Nanobody side chains against a DUF4258 domain-containing protein

How do you grip a surface where greasy side chains sit right beside carboxylates and exposed backbone? A binder has to cover the nonpolar parts without stranding polar groups that were comfortable in water. That was the problem posed by this site on a DUF4258 domain-containing protein from Planctomycetota. All structures and effects described here were computed by prediction, and none was measured.

Target sequence: MNLHDALIDWDEPDDENSNTGHIAEHGLTPDEVESALFDGDTTFDVSDSSGRPIAFGKTVTGRFIAIVFEVLNIADPLIVRPITAYEVSEPRK

Starting nanobody: QVQLQESGGGLVQPGGSLRLSCSASGSVGSLKSMGWYRQALGKQRELVANIATNGYALYIDSVKGRFTISRDNAKNMVYLQMNSLKPEDTAVYFCNAARRFLFNIDDEDAYWGQGTQVTVSS

A model of the two together, with the target as the first chain:
């Protein structure tokens, strides 16, 4: 897989239950979420509690966020669909 | 310092099956994923399947329904069960492990085995 070539799947903003609407409820924009996903220091894991993929990264606006997502396609290209995102405390170390 | 060793490659007829195995050793406690890539002659290395520590598995479309990735966390093993093999599955298969669930193929957090040949031919 290649994060360099990843595509991010965003709903139309006026869609009911849109993922753009879900991140906006937390004061985040698609650009901020994408900047965190593509940051070189971003961690990628799978949540033990939800079983869903989760990323932790810093936006270009200086916010540290958690991004819950799903993988629609793993390669050629990698396609990631953000489900929600919210600001969290950056862990020490 | 993670070392990966593949086994189970070979020659098989179309429609046949093979099971690949990969063992991981070294600093394995920080691994977030294991998986399989393949490289056919004259082609770029491509992802086949990836599996997270909790068993969350992803496949490229061309192998869905035919291949199954699994892992044994206690033994630090990953397996690829390959059924209904086709000539286009012929490649060197590389075991991979990474410290991130999603990563670039050239990331320093990604580790690679030496590969095992799979040949599907009559």

Numbering runs sequentially along each chain, without an antibody scheme. In the starting model, the binder's CDR3 lay against the target's N-terminus and the strand around F44, CDR2 covered target V46, P53 and V71, and binder K32 paired with target D45. Every edit below is on the binder, and each mutant was compared with the working design, meaning the best one up to that point.

1. Consider R100Y, F101L and L102D in CDR3. R100 had hydrogen-bonded to the target's T42 backbone, F101 lay along target F44 to V46 and P53, and L102 sat among target M1, L3, F44, F69 and L78. Predicted affinity fell sharply, and the starting design stayed. No reliable pose emerged. Putting a carboxylate among nonpolar residues was a plausible cause, though the edits were not separated.

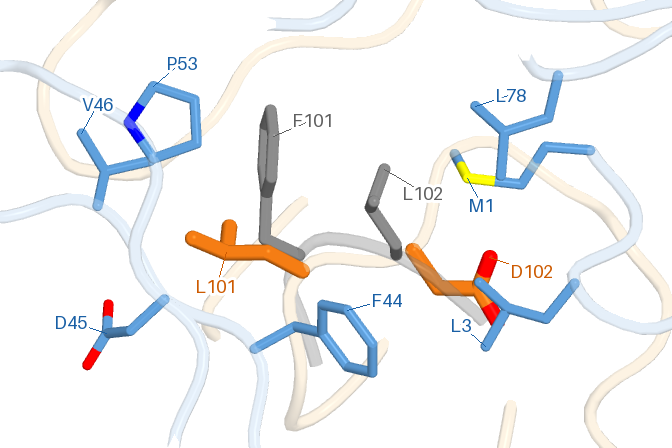
F101L and L102D overlaid on the earlier pose near target M1, L3, F44 and L78, with old side chains gray, new ones orange and target residues blue. Throughout, dashed lines are the polar contacts of just the one model drawn; only those that persist from model to model count as bonds in the text.

2. This mutant combined G29S, T53R and N104D. Only N104 had a steady contact, with target L3 and H4. Binding was predicted to improve, and this became the working design. In CDR2, R53 formed salt bridges with target D45 and D48 and rested on V46, while D104 bonded to target M1 and N2. S29 made no lasting contact. Arginine suits an acidic patch, but the gain belonged to the set as a whole.

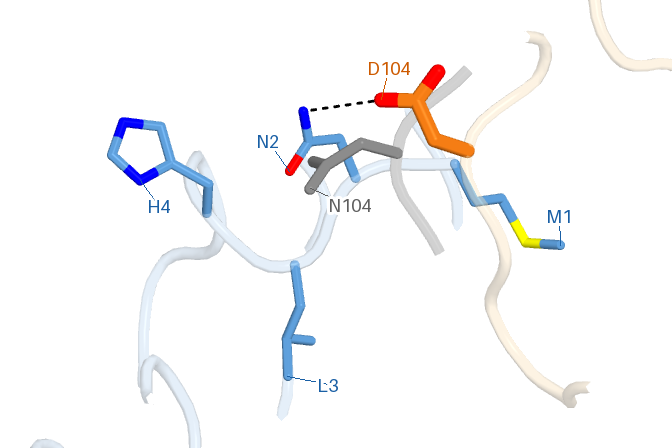
N104D beside target M1, N2, L3 and H4.

3. D104S shortened the residue that hydrogen-bonded to the target's M1 backbone and to N2. The model made this a poorer binder, and D104 stayed. Serine held no steady contact, which suggested that it lacked the reach or charge to keep this part of CDR3 at the N-terminus.

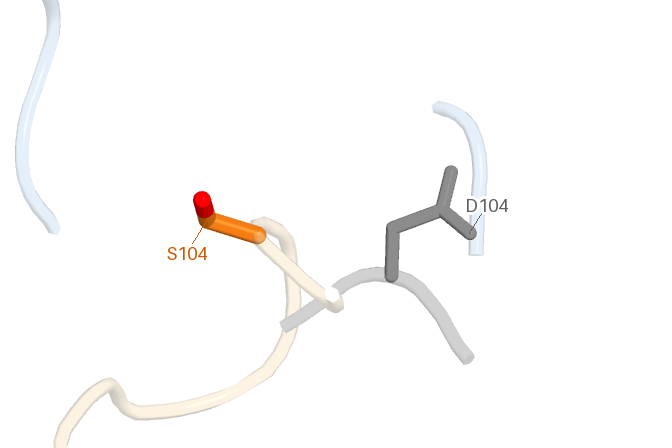
D104S with the old binder overlaid on the new pose and no target residue near enough to draw.

4. Take Y56I, F101I and F103G. Y56 had touched target P53 and bonded to the V71 backbone, F101 covered target F44, D45 and P53, and F103 shared a backbone hydrogen bond with target M1. Expected affinity dropped steeply, so the set was discarded. The model could not place the binder with confidence. Removing the rings probably cost surface coverage, and glycine may have loosened the loop.

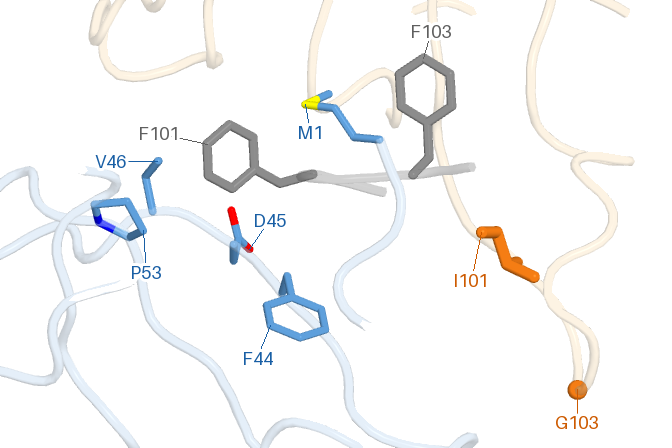
F101I and F103G overlaid on the earlier pose near target M1, F44, D45 and P53.

5. I105E put a charge on a CDR3 residue that only grazed target M1. Modelled binding was impaired, and I105 remained. E105 did bond to the M1 backbone, but binder R53 lost its hold on target D45, V46 and D48. The local gain apparently did not pay for that distant loss.

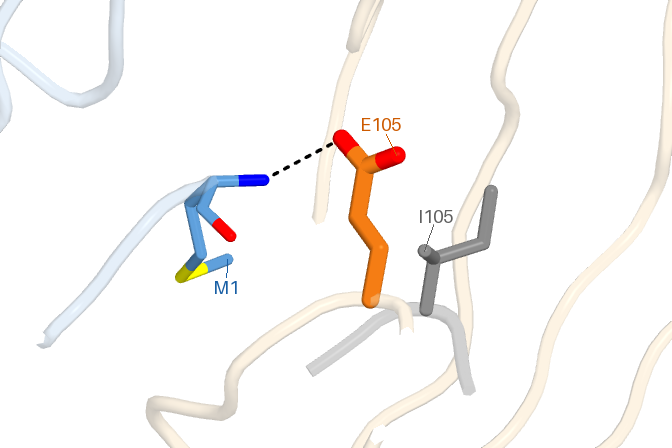
I105E next to target M1.

6. Y56G, F101S and D104N altered the binder's contacts with target P53 and V71, the F44 strand, and M1 and N2, respectively. The result was predicted to be a far poorer binder and was set aside. There was no trustworthy pose to inspect. Asparagine at 104 had been tolerated at the start, so the missing aromatic rings were the likelier culprits.

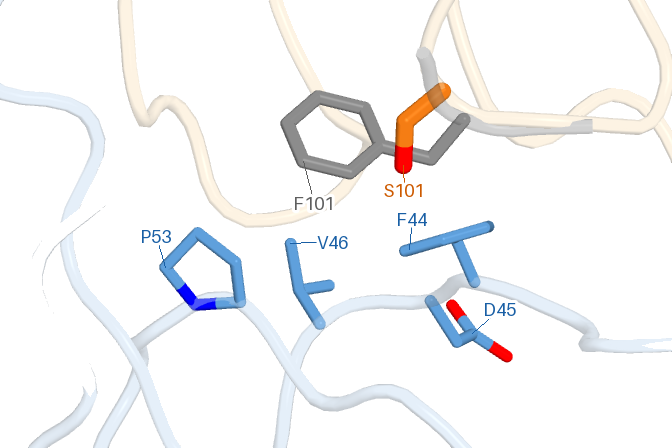
F101S overlaid on the earlier pose near target F44, D45, V46 and P53.

7. Consider N50S, R53Y and N54D, all in CDR2. N50 had touched target M1, R53 paired with target D45 and D48, and N54 met target V46 and the G51 backbone. Computed affinity was greatly lowered, and the working design stood. Docking was uncertain, but removing a positive charge and adding a negative one near target aspartates could well have caused repulsion.

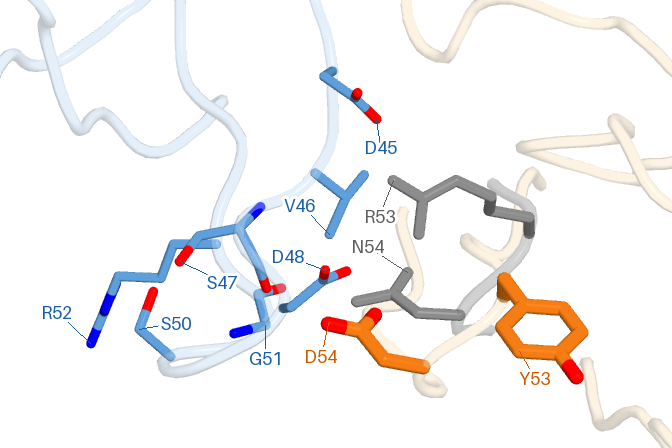
N54D and R53Y near target D45, V46, D48 and G51.

8. F103V replaced a residue whose steady contact was a backbone hydrogen bond with target M1. Predicted binding was badly impaired, so F103 was kept. Valine preserved that bond, while binder R53 lost its salt bridge to target D48. These contacts hardly explained so large a drop. Perhaps the ring helped shape CDR3, or a beta-branched residue fitted the loop poorly.

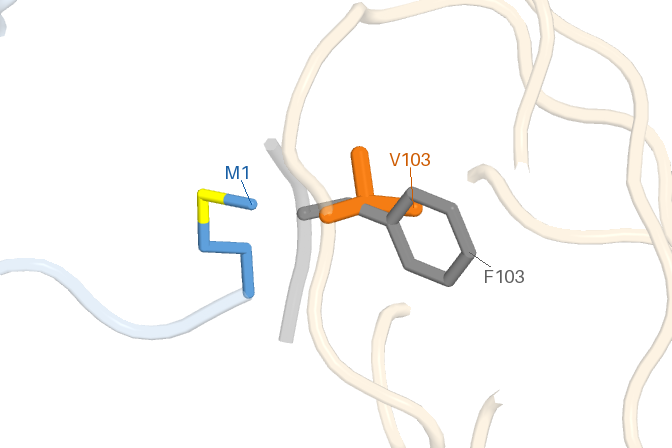
F103V beside target M1.

9. N54K, Y56F and L102H came together. N54 and Y56 had bonded to the target backbone at G51 and V71, and L102 nestled against target M1, F44 and F69. The prediction was a much weaker binder, which was not carried forward. No dependable pose resulted. Polar histidine may have suited the greasy patch badly, although the CDR2 edits could also have contributed.

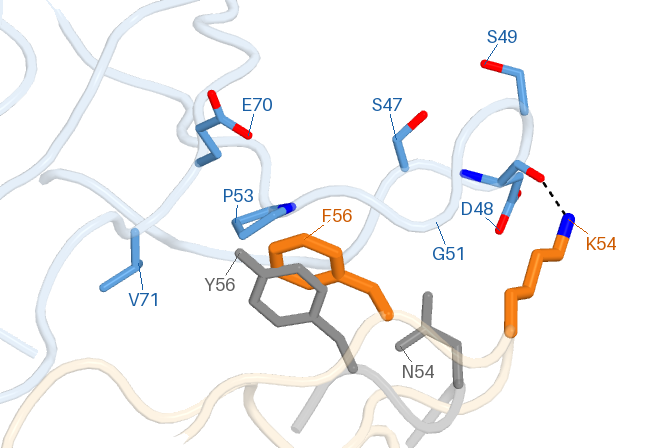
Y56F and N54K near target D48, G51, P53 and V71.

10. Take S30G, R99K and R100N, at positions with no steady target contact in the working design. Predicted affinity rose greatly, and all three were adopted. N100 hydrogen-bonded to the target's F44 backbone and packed against that residue, K99 just brushed it, and G30 stayed clear. Binder D104 also moved from target M1 to L3 and H4. A short amide fits a strand edge well, so N100 was a plausible contributor, though it was never tested alone.

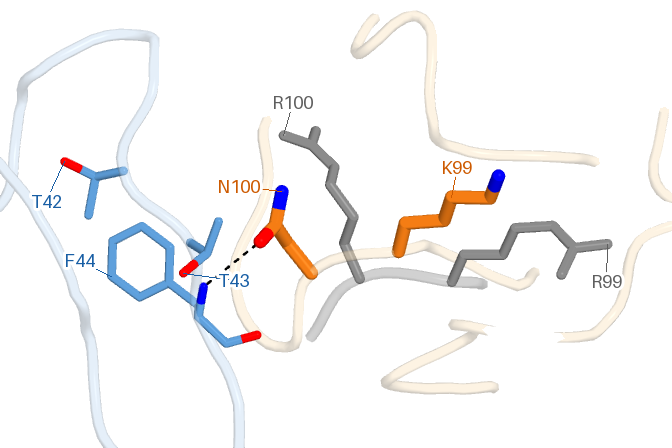
R100N and R99K beside target T42, T43 and F44.

11. This mutant carried R53D, F103V and D104E. R53 had engaged target D45, V46 and D48, F103 leaned on target M1, and D104 bonded to target L3 and H4. Modelled binding was severely impaired, and the edits were dropped. D53 now faced the like charge of target D45, V103 made a backbone bond with target M1, and E104 lay against M1 and N2 without the old hydrogen bonds. Repulsion probably added to the harm from F103V, which had been costly alone.

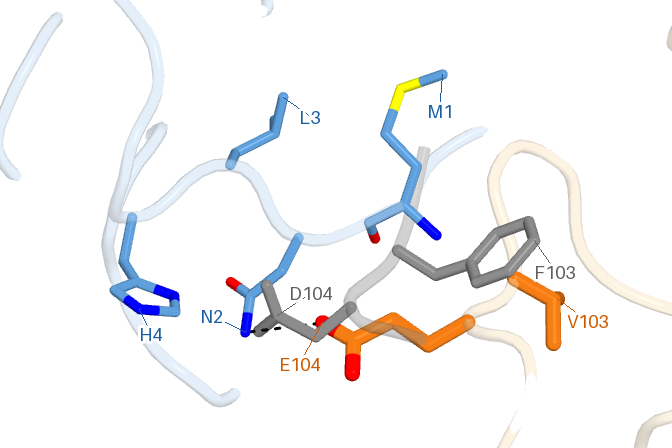
D104E and F103V near target M1, N2, L3 and H4.

12. I105E was applied to the current working design, in which I105 shared a backbone hydrogen bond with target M1. It gave a better predicted binder and was kept. E105 bonded to and packed against target M1 and N2, binder F103 gained a backbone bond with target L3, and R53 held its salt bridges. The same edit had hurt in mutant 5. The edits from mutant 10 had presumably repositioned CDR3 so that glutamate could reach the N-terminus without disturbing CDR2.

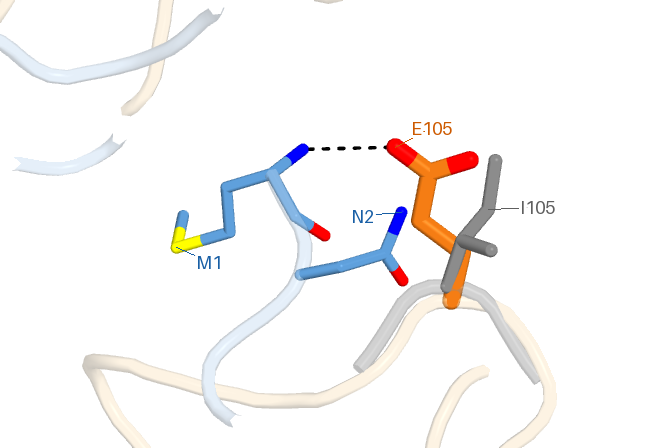
I105E beside target M1 and N2.

13. Consider N50M, Y56F and F103K. N50 and F103 had both rested on target M1, F103 also bonded to the target's L3 backbone, and Y56 touched target P53. Expected affinity was far lower, leaving the working design unchanged. M50 lost steady contact and K103 only skimmed M1, whereas F56 still covered P53 and added target V46. Poorer packing around the target's methionine seemed the likeliest reason.

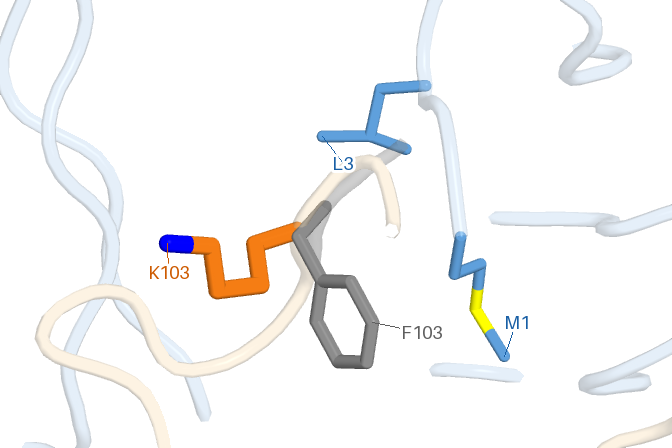
F103K near target M1 and L3.

14. D104N, E105I and A110V were made together. D104 had held target L3 and H4, E105 held target M1 and N2, and A110 had no steady partner. Computed binding was heavily impaired, and the mutant was rejected. The pose shifted, with N104 moving to target D39 and F44 and neither I105 nor V110 making lasting contact. Binder Y37 and N50 also let go of target M1, suggesting that the acidic pair had helped anchor the N-terminus.

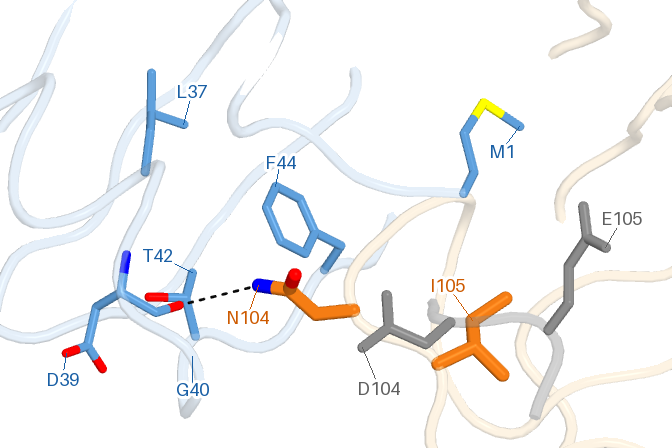
D104N and E105I near target M1, D39 and F44, with the old binder overlaid on the new pose.

15. F101H, F103Y and E105T changed CDR3 residues that met the target's F44 strand, M1 and L3, and M1 and N2, respectively. The model predicted a far poorer binder, so none was retained. It found no convincing pose. Keeping rings was not sufficient here, perhaps because these were more polar or because the glutamate was gone.

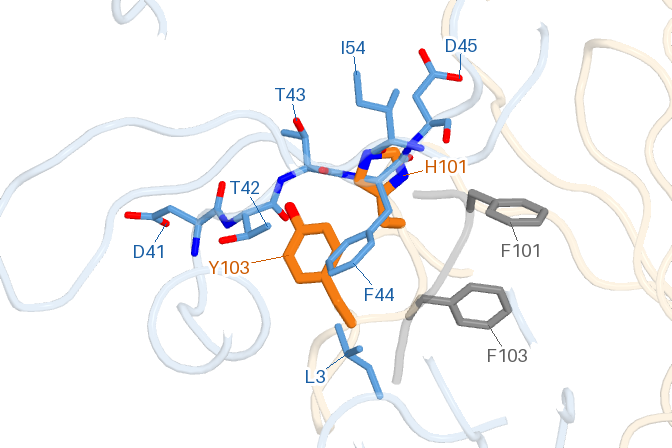
F101H and F103Y overlaid on the earlier pose near target L3, F44 and D45.

16. Take R53M, Y56I and N100L. R53 had paired with target D45 and D48, Y56 covered target P53, and N100 bonded to the target's F44 backbone. Predicted affinity fell a long way, and the working design stayed. The pose was unresolved, but these nonpolar side chains could form neither salt bridges nor hydrogen bonds, which likely left polar target groups without partners.

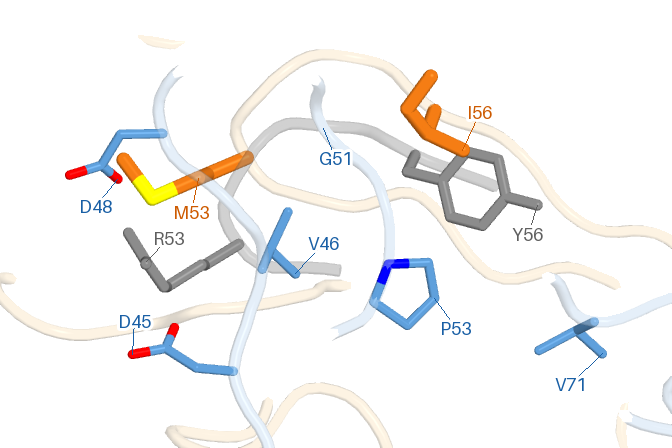
R53M and Y56I near target D45, D48, P53 and V71.

17. This mutant combined R53S, L58G and F101Y. R53 had served the target's acidic patch, L58 packed against target V71 and I74, and F101 lay along the F44 strand. Binding was predicted to be much worse, and the set was discarded. No credible pose formed. Losing both the arginine's charge and the leucine's bulk could account for that, so the tyrosine could not be judged separately.

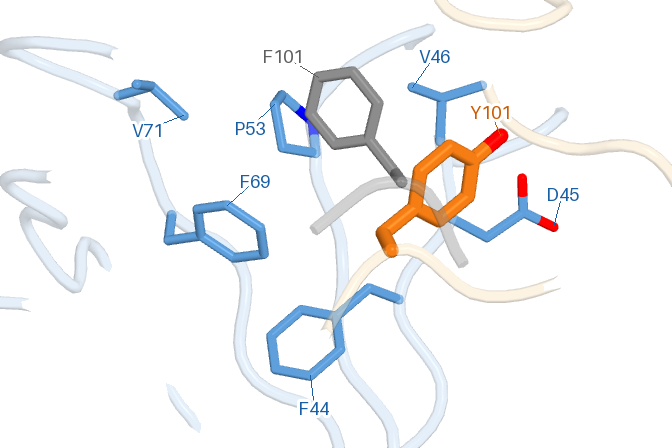
F101Y overlaid on the earlier pose near target F44, V46, P53 and F69.

The best design overall was mutant 12, carrying G29S, S30G, T53R, R99K, R100N, N104D and I105E. It had a confidently modelled interface and was predicted to bind far better than the start.

Final nanobody: QVQLQESGGGLVQPGGSLRLSCSASGSVSGLKSMGWYRQALGKQRELVANIARNGYALYIDSVKGRFTISRDNAKNMVYLQMNSLKPEDTAVYFCNAAKNFLFDEDDEDAYWGQGTQVTVSS

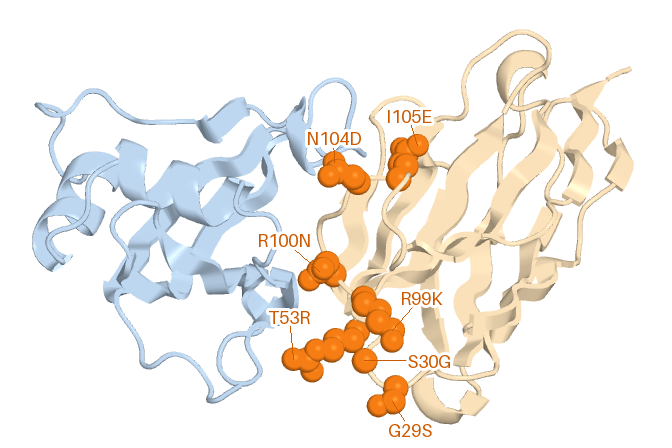
The final complex, with the target pale blue, the binder pale orange and side chains that differ from the start shown as orange spheres.

For this target, the predictions favored a nonpolar center with well-placed polar groups around it. Binder F101 and L102 covered the patch around target F44 and F69, while Y56, L58 and L47 extended the contact over target P53, V71, I74 and A75. Binder K32 and R53 supplied positive charge to target D45, with R53 also reaching D48, and the short amide of N100 met the strand backbone. At the target's N-terminus, the predictions favored phenylalanine at binder 103, aspartate at 104 and glutamate at 105, the last only once the edits of mutant 10 were present.

They disfavored valine at binder 103 and serine at 104, each tested alone. With less certainty, because the edits came in groups, they also argued against acids at binder 53 or 54, losing R53, replacing F101, and putting polar residues at 102.